# Nanobody variants against a Nostocales RiboL-PSP-HEPN domain-containing protein

Target, the RiboL-PSP-HEPN domain-containing protein: MKHETDNATKTYLKLKMFELQGYDKFHQLRKLDYRPSNLGFGANVKTGDIVRFASRIRLAKSFRGIKVEGYSQETVSGYDAFFIVFLTHSALEQFLKINSLDSKTLCSLIATYNSEKVIQEFIKKDKEGKLYNFLYEKLQDKKLKAKLNECRNQKNTNVADLSASIRHIFAHGYLCAHTNGIYPKNVSSICTSISDFLLNFMDAEFSKKIEEFYKKLYMN

Starting nanobody, numbered sequentially along the chain: ELQLVESGGGLVQAGGSLTVSCAASGRSISGFTLGWSRQAPGKERELVAVISTGSNTLYADTVKGRFTISRDNAKNTLYLQMNSLKPEDTAMYYCAAKLPGEDDFAYWGQGTQVTVSG

The predicted pose of the binder on its target:
Amino acid sequence: MKHETDNATKTYLKLKMFELQGYDKFHQLRKLDYRPSNLGFGANVKTGDIVRFASRIRLAKSFRGIKVEGYSQETVSGYDAFFIVFLTHSALEQFLKINSLDSKTLCSLIATYNSEKVIQEFIKKDKEGKLYNFLYEKLQDKKLKAKLNECRNQKNTNVADLSASIRHIFAHGYLCAHTNGIYPKNVSSICTSISDFLLNFMDAEFSKKIEEFYKKLYMN
Amino acid sequence: ELQLVESGGGLVQAGGSLTVSCAASGRSISGFTLGWSRQAPGKERELVAVISTGSNTLYADTVKGRFTISRDNAKNTLYLQMNSLKPEDTAMYYCAAKLPGEDDFAYWGQGTQVTVSG
């Protein structure tokens, strides 16, 4: 017989591990009458924007796959990989909004997090370039195609250009987990690497902004 | 304009207690975030405690558990109760106020001296 306290405790610990890093301290500062703009977020950013960003981070961190009828586990694992990148990129879009970041600034920030390793993992795991070729052929946006090509050639280490490419093609219905000889296991590895990097990047940047404000607050 | 005047400072023995007060005039404190800062000779000013419009509080680690900030909006007064005082607490204590959403405290009192001996 299981105790309800045991289940509630396990649920609490899981939710805590999925939280945006620094979110509890953000909430504390809000209760002390500070606004997002005081903390260095964009001038038009409201508390609700930060709450929605945190919710998207929690969703991406807690995602454990989809349930679909009639598909093999291998195929489902490929779709799971695409969904985690989709959810992660959705969080990243909100991250850009709350920080008023353009793509050039984002690229520079991402480069400080050893993003080259994620690009190298993408190239290594994409046997014969099958995923790259599929993405490149299907993308309509000339700018994003060029960025993706630069990732393939190791001239662009902006992991967000990989996530944008995958999200775009998946959202438009072109990308299936099992088409064109693309192995779901390799897709899963690539997508996990992209998602883990971006989630850690967003945690670190959010936490840094909050901690820098606390330091300034205590010194004055 | 909001004006702030501290009082209640003095000499106190180590381990003792003291309450400093901040009387506000010109405007009601009910719309302000309030705080206490202190500055010892030769040191930078440091935040001691903050109390929000909703009475949420924040304390510096050096005073946590020993100091209590409170506000009485009806009396237009801010308090700092200081218990278990140490010689390190010796400083000029300033009350301060800001409007919600402002970065910095804009209104400051003249300070009241607290000296902890022995």

All structures and outcomes here were predicted rather than measured, and real binding may differ.

## Lys98Val

Lys98Val, in CDR3, greatly reduced predicted binding. The lysine had lain against target Tyr34, and a short, branched valine probably could not reach that ring. The variant could not be placed reliably on the target, so its contacts were unknown.

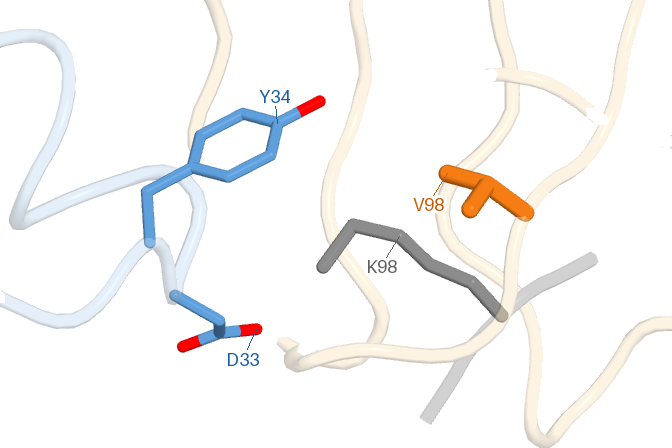
Lys98Val near target Asp33 and Tyr34, with the old side chain gray, the new one orange and target residues blue. Here and below, any dashes link polar atoms that lie close in one sampled model; some don't hold up in repeat predictions, and the text doesn't count them.

## Ser52Asp/Asp103Phe

Ser52Asp/Asp103Phe scored far below the parent. Ser52 in CDR2 had hydrogen-bonded to the backbone of target Lys31 and touched Leu32, while Asp103 in CDR3 had bonded to target Asn38. Either the new charge or the bulky ring could have disrupted these contacts, but no dependable complex emerged, and neither mutation could be singled out.

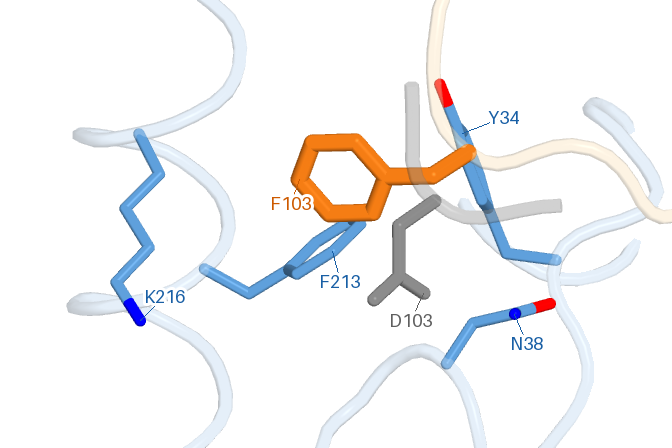
Asp103Phe with target Tyr34, Asn38, Phe213 and Lys216.

## Asn56Tyr/Asp103Asn

Asn56Tyr/Asp103Asn improved predicted binding and became the parent. In CDR2, Tyr56 kept the asparagine's contact with target Lys31 and also reached Leu32. Asn103 retained the hydrogen bond to target Asn38 and now packed against it, while framework Ser37 gained a bond to the backbone of target Asn220. Either the larger aromatic surface or the removal of a charge might have helped.

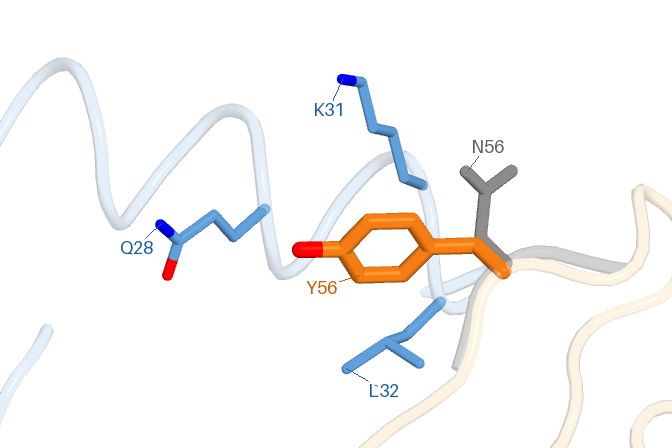
Asn56Tyr beside target Gln28, Lys31 and Leu32.

## Ser52Asn

Ser52Asn gave a much poorer predicted binder. With no trustworthy arrangement of the two chains, the new contacts could not be read. Serine's small hydroxyl had bonded to the target backbone at Lys31, and the longer amide probably did not fit so close to the main chain.

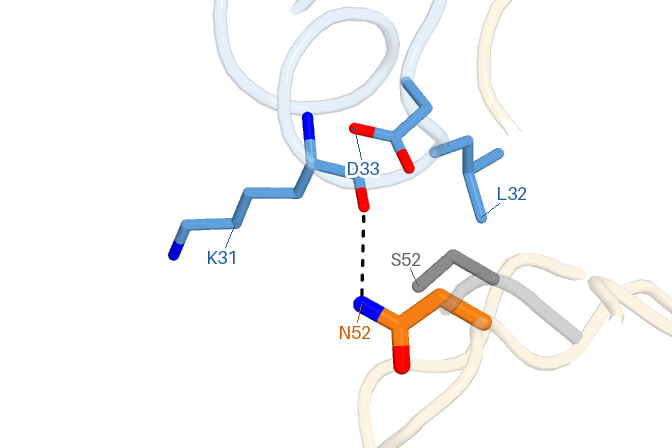
Ser52Asn with target Lys31, Leu32 and Asp33.

## Val50Ile

Val50Ile, in CDR2, scored above the parent and was carried forward. Valine had only grazed target Leu32, whereas isoleucine rested against Leu217 in a target helix. The extra carbon plausibly closed a gap between hydrophobic side chains.

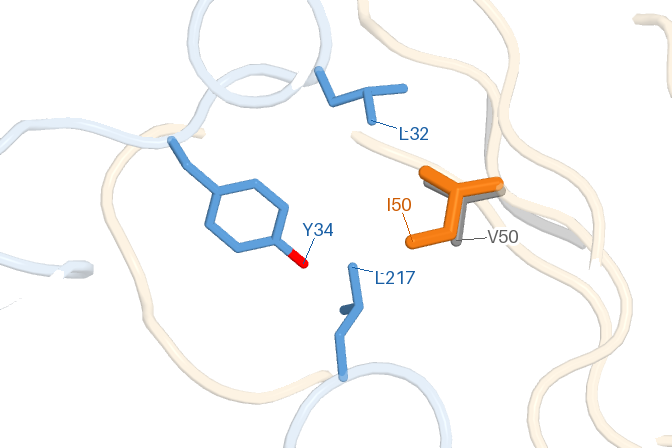
Val50Ile among target Leu32, Tyr34 and Leu217.

## Ser52Thr

Predicted binding was reduced by Ser52Thr. Threonine still touched target Leu32 but lost the bond to the Lys31 backbone, and the nanobody's Thr33 and Thr53 lost their hydrogen bonds to target Asp33. Although the hydroxyl remained, the added methyl apparently displaced the neighboring polar network.

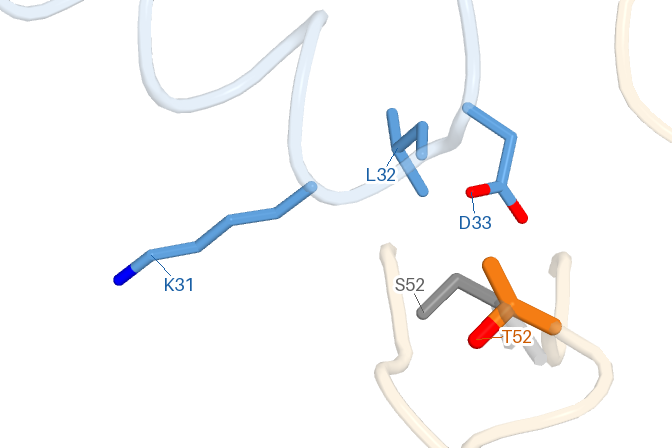
Ser52Thr next to target Lys31, Leu32 and Asp33.

## Ile50Val/Leu58Tyr

The CDR2 pair Ile50Val/Leu58Tyr fell far below the parent. Valine gave up the contact with target Leu217. Leu58 had nestled against target Leu32, Tyr214 and Tyr218, but Tyr58 missed Tyr218, and framework Leu47 also stopped packing against that ring. Both mutations may have contributed to loosening this hydrophobic patch.

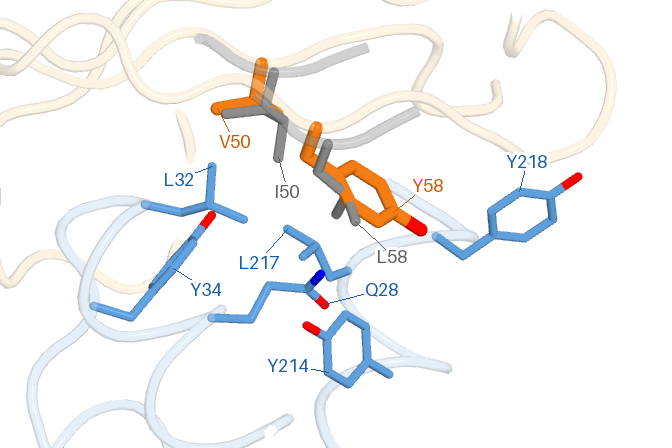
Ile50Val/Leu58Tyr with target Gln28, Leu32, Tyr34, Tyr214, Leu217 and Tyr218.

## Lys98Arg

Lys98Arg left predicted binding essentially unchanged, and lysine stayed. Arginine preserved the packing against target Tyr34 and added hydrogen bonds to it and to the backbone of Leu32 and Asp33. Nanobody Tyr56 also made contact with target Leu32. These additions brought no clear benefit, suggesting that either long, basic side chain sufficed.

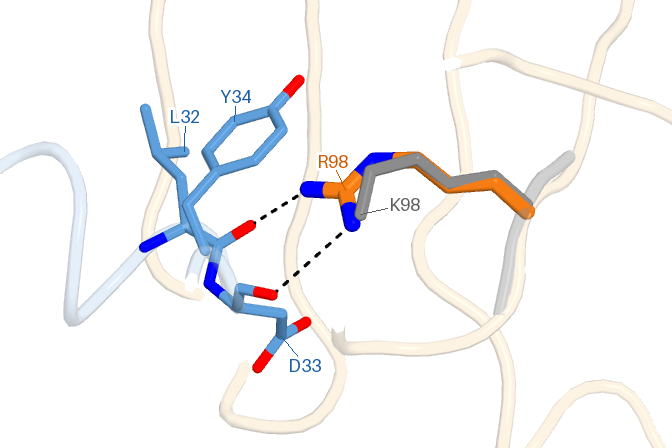
Lys98Arg alongside target Leu32, Asp33 and Tyr34.

## Thr33Tyr/Leu58His

Thr33Tyr/Leu58His sharply reduced predicted binding. In CDR1, Tyr33 touched target Leu32 and Asp33 but lacked threonine's hydrogen bond to the aspartate. His58 kept leucine's partners, reached target Gln28 and bonded to Tyr218.

Nanobody Tyr56, Lys98 and Gly101 gained contacts around target Leu32 and Asp33. However, Ile50 separated from target Leu217, and Ser37 and Ser52 lost their bonds to the target backbone. The larger side chains may have shifted the nanobody, though their individual effects were unresolved.

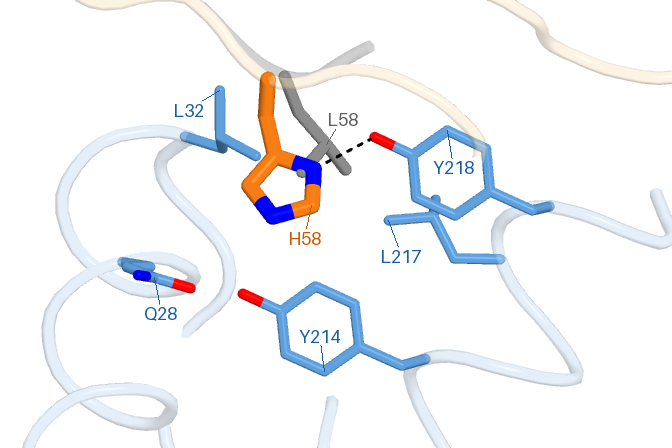
Leu58His with target Gln28, Leu32, Tyr214, Leu217 and Tyr218.

## Tyr56Asn

The reversion Tyr56Asn scored about level with the parent, which was retained. Both side chains lay against target Lys31, so the ring seemed dispensable. That pointed toward Asp103Asn as the source of the earlier paired improvement, although Ile50 had since changed the background.

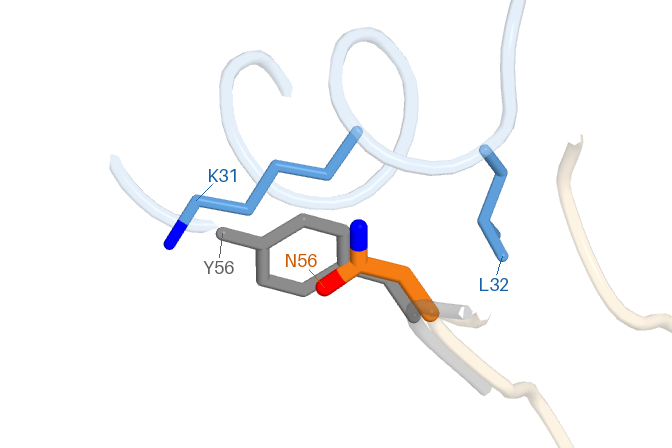
Tyr56Asn beside target Lys31 and Leu32.

## Ile50Val/Tyr56Asp

Ile50Val/Tyr56Asp was a poorer predicted binder. Asp56 maintained the contact with target Lys31, while Val50 lost target Leu217 and merely brushed Leu32. The missing hydrophobic contact was the likelier cause, but this pair alone could not establish it.

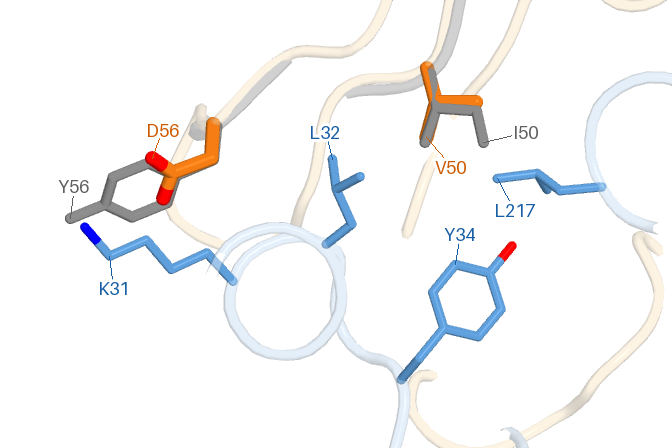
Ile50Val/Tyr56Asp with target Lys31, Leu32, Tyr34 and Leu217.

## Tyr56Asp

On its own, Tyr56Asp made no appreciable difference to predicted binding and was not kept. Aspartate touched target Lys31 as tyrosine had, with no evident reward for the opposite charge. This implicated Ile50Val in the preceding loss.

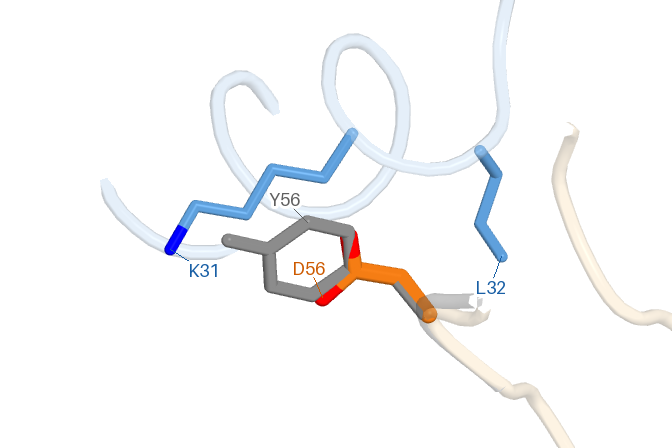
Tyr56Asp near target Lys31 and Leu32.

## Tyr56Trp

With Tyr56Trp, predicted binding stayed about the same, so tyrosine remained. The larger ring also leaned on target Lys31 and found no further partner. Position 56 appeared largely indifferent to size and polarity.

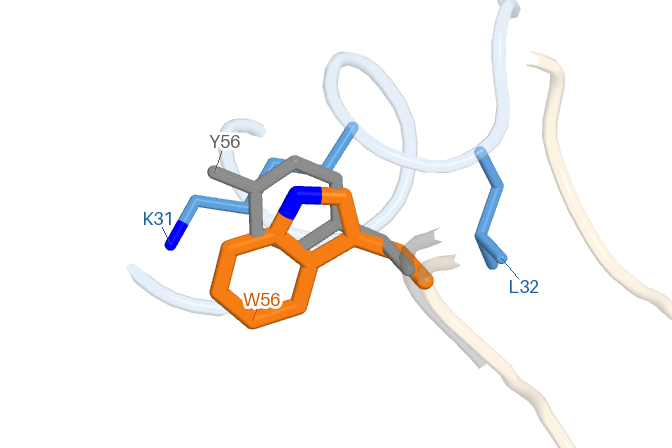
Tyr56Trp with target Lys31 and Leu32.

## Pro100Asn

Pro100Asn, in CDR3, roughly matched the parent and was not adopted. Asparagine took over proline's contact with target Asp33. Meanwhile, nanobody Lys98 bonded to that aspartate's backbone and Tyr56 reached target Leu32. The loop apparently did not depend on proline's rigidity.

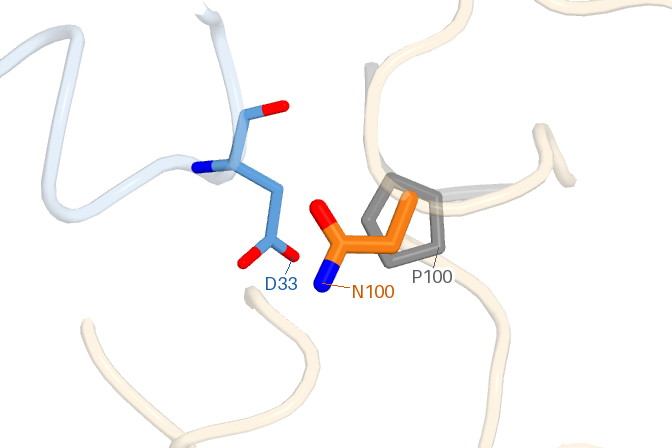
Pro100Asn next to target Asp33.

## Asn103Ala

Asn103Ala was a better predicted binder and became the parent. Alanine gave up the hydrogen bond to target Asn38 and simply packed against it, while nanobody Lys98 gained a bond to the backbone of target Asp33. A surface hydrogen bond competes with water and may be worth little, and the smaller side chain perhaps let CDR3 settle more favorably.

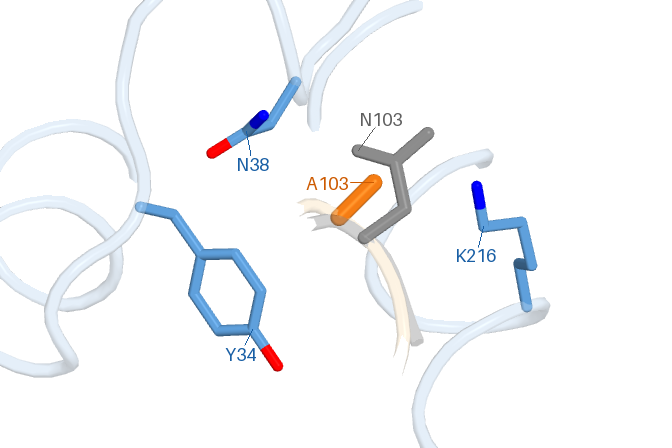
Asn103Ala with target Tyr34, Asn38 and Lys216.

## Thr53Asn/Leu58Tyr

Thr53Asn/Leu58Tyr, both in CDR2, scored below the parent. Asn53 kept its backbone hydrogen bond to target Asp33 but lost threonine's side-chain bond and packing there. Tyr58 retained leucine's contacts, added target Gln28 and bonded to Tyr218. The losses at Asp33 may have outweighed those gains, or the tyrosine may itself have fitted poorly.

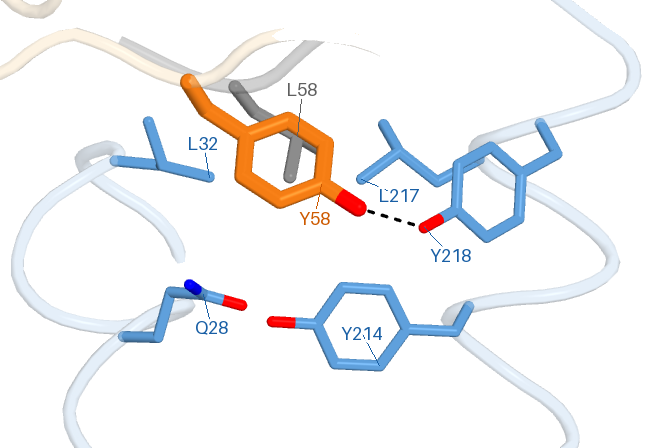
Leu58Tyr among target Gln28, Leu32, Tyr214, Leu217 and Tyr218.

## Val50Ile/Asn56Tyr/Asp103Ala

The best variant differed from the start by Val50Ile/Asn56Tyr/Asp103Ala. It scored far above the starting nanobody, and its interface was predicted with confidence.

Its sequence: ELQLVESGGGLVQAGGSLTVSCAASGRSISGFTLGWSRQAPGKERELVAIISTGSYTLYADTVKGRFTISRDNAKNTLYLQMNSLKPEDTAMYYCAAKLPGEADFAYWGQGTQVTVSG

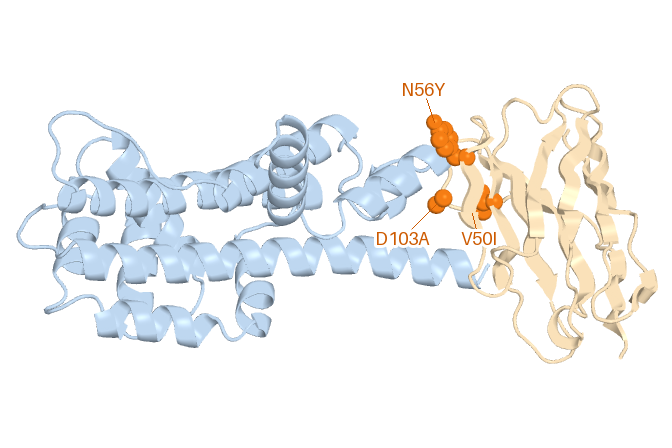
The whole complex, with the target pale blue, the nanobody pale orange and the Val50Ile/Asn56Tyr/Asp103Ala side chains as orange spheres.

## What the predictions favored

The predictions favored a close polar fit around target residues Lys31 to Tyr34. Nanobody Thr33 and Thr53 offered small hydroxyl side chains to target Asp33, supported by the Gly101 backbone, although neither threonine was changed alone. Position 52 preferred serine, with even threonine reducing predicted binding. Position 98 suited a long, basic residue, lysine or arginine, against target Tyr34.

Against the target helix bearing Tyr214, Leu217 and Tyr218, the favored nanobody residues were aliphatic: Leu47, Ile50 and Leu58. Framework Ser37 bonded to the target backbone just beyond, at Asn220. Opposite target Asn38, a small, neutral alanine did best at position 103, while positions 56 and 100 tolerated each single mutation tried.

The changes to avoid were enlarging Ser52 and shortening position 50 or 98 to valine. Rings at position 58 and replacements for Thr33 or Thr53 also accompanied poorer predicted binding, though that evidence came only from paired mutations.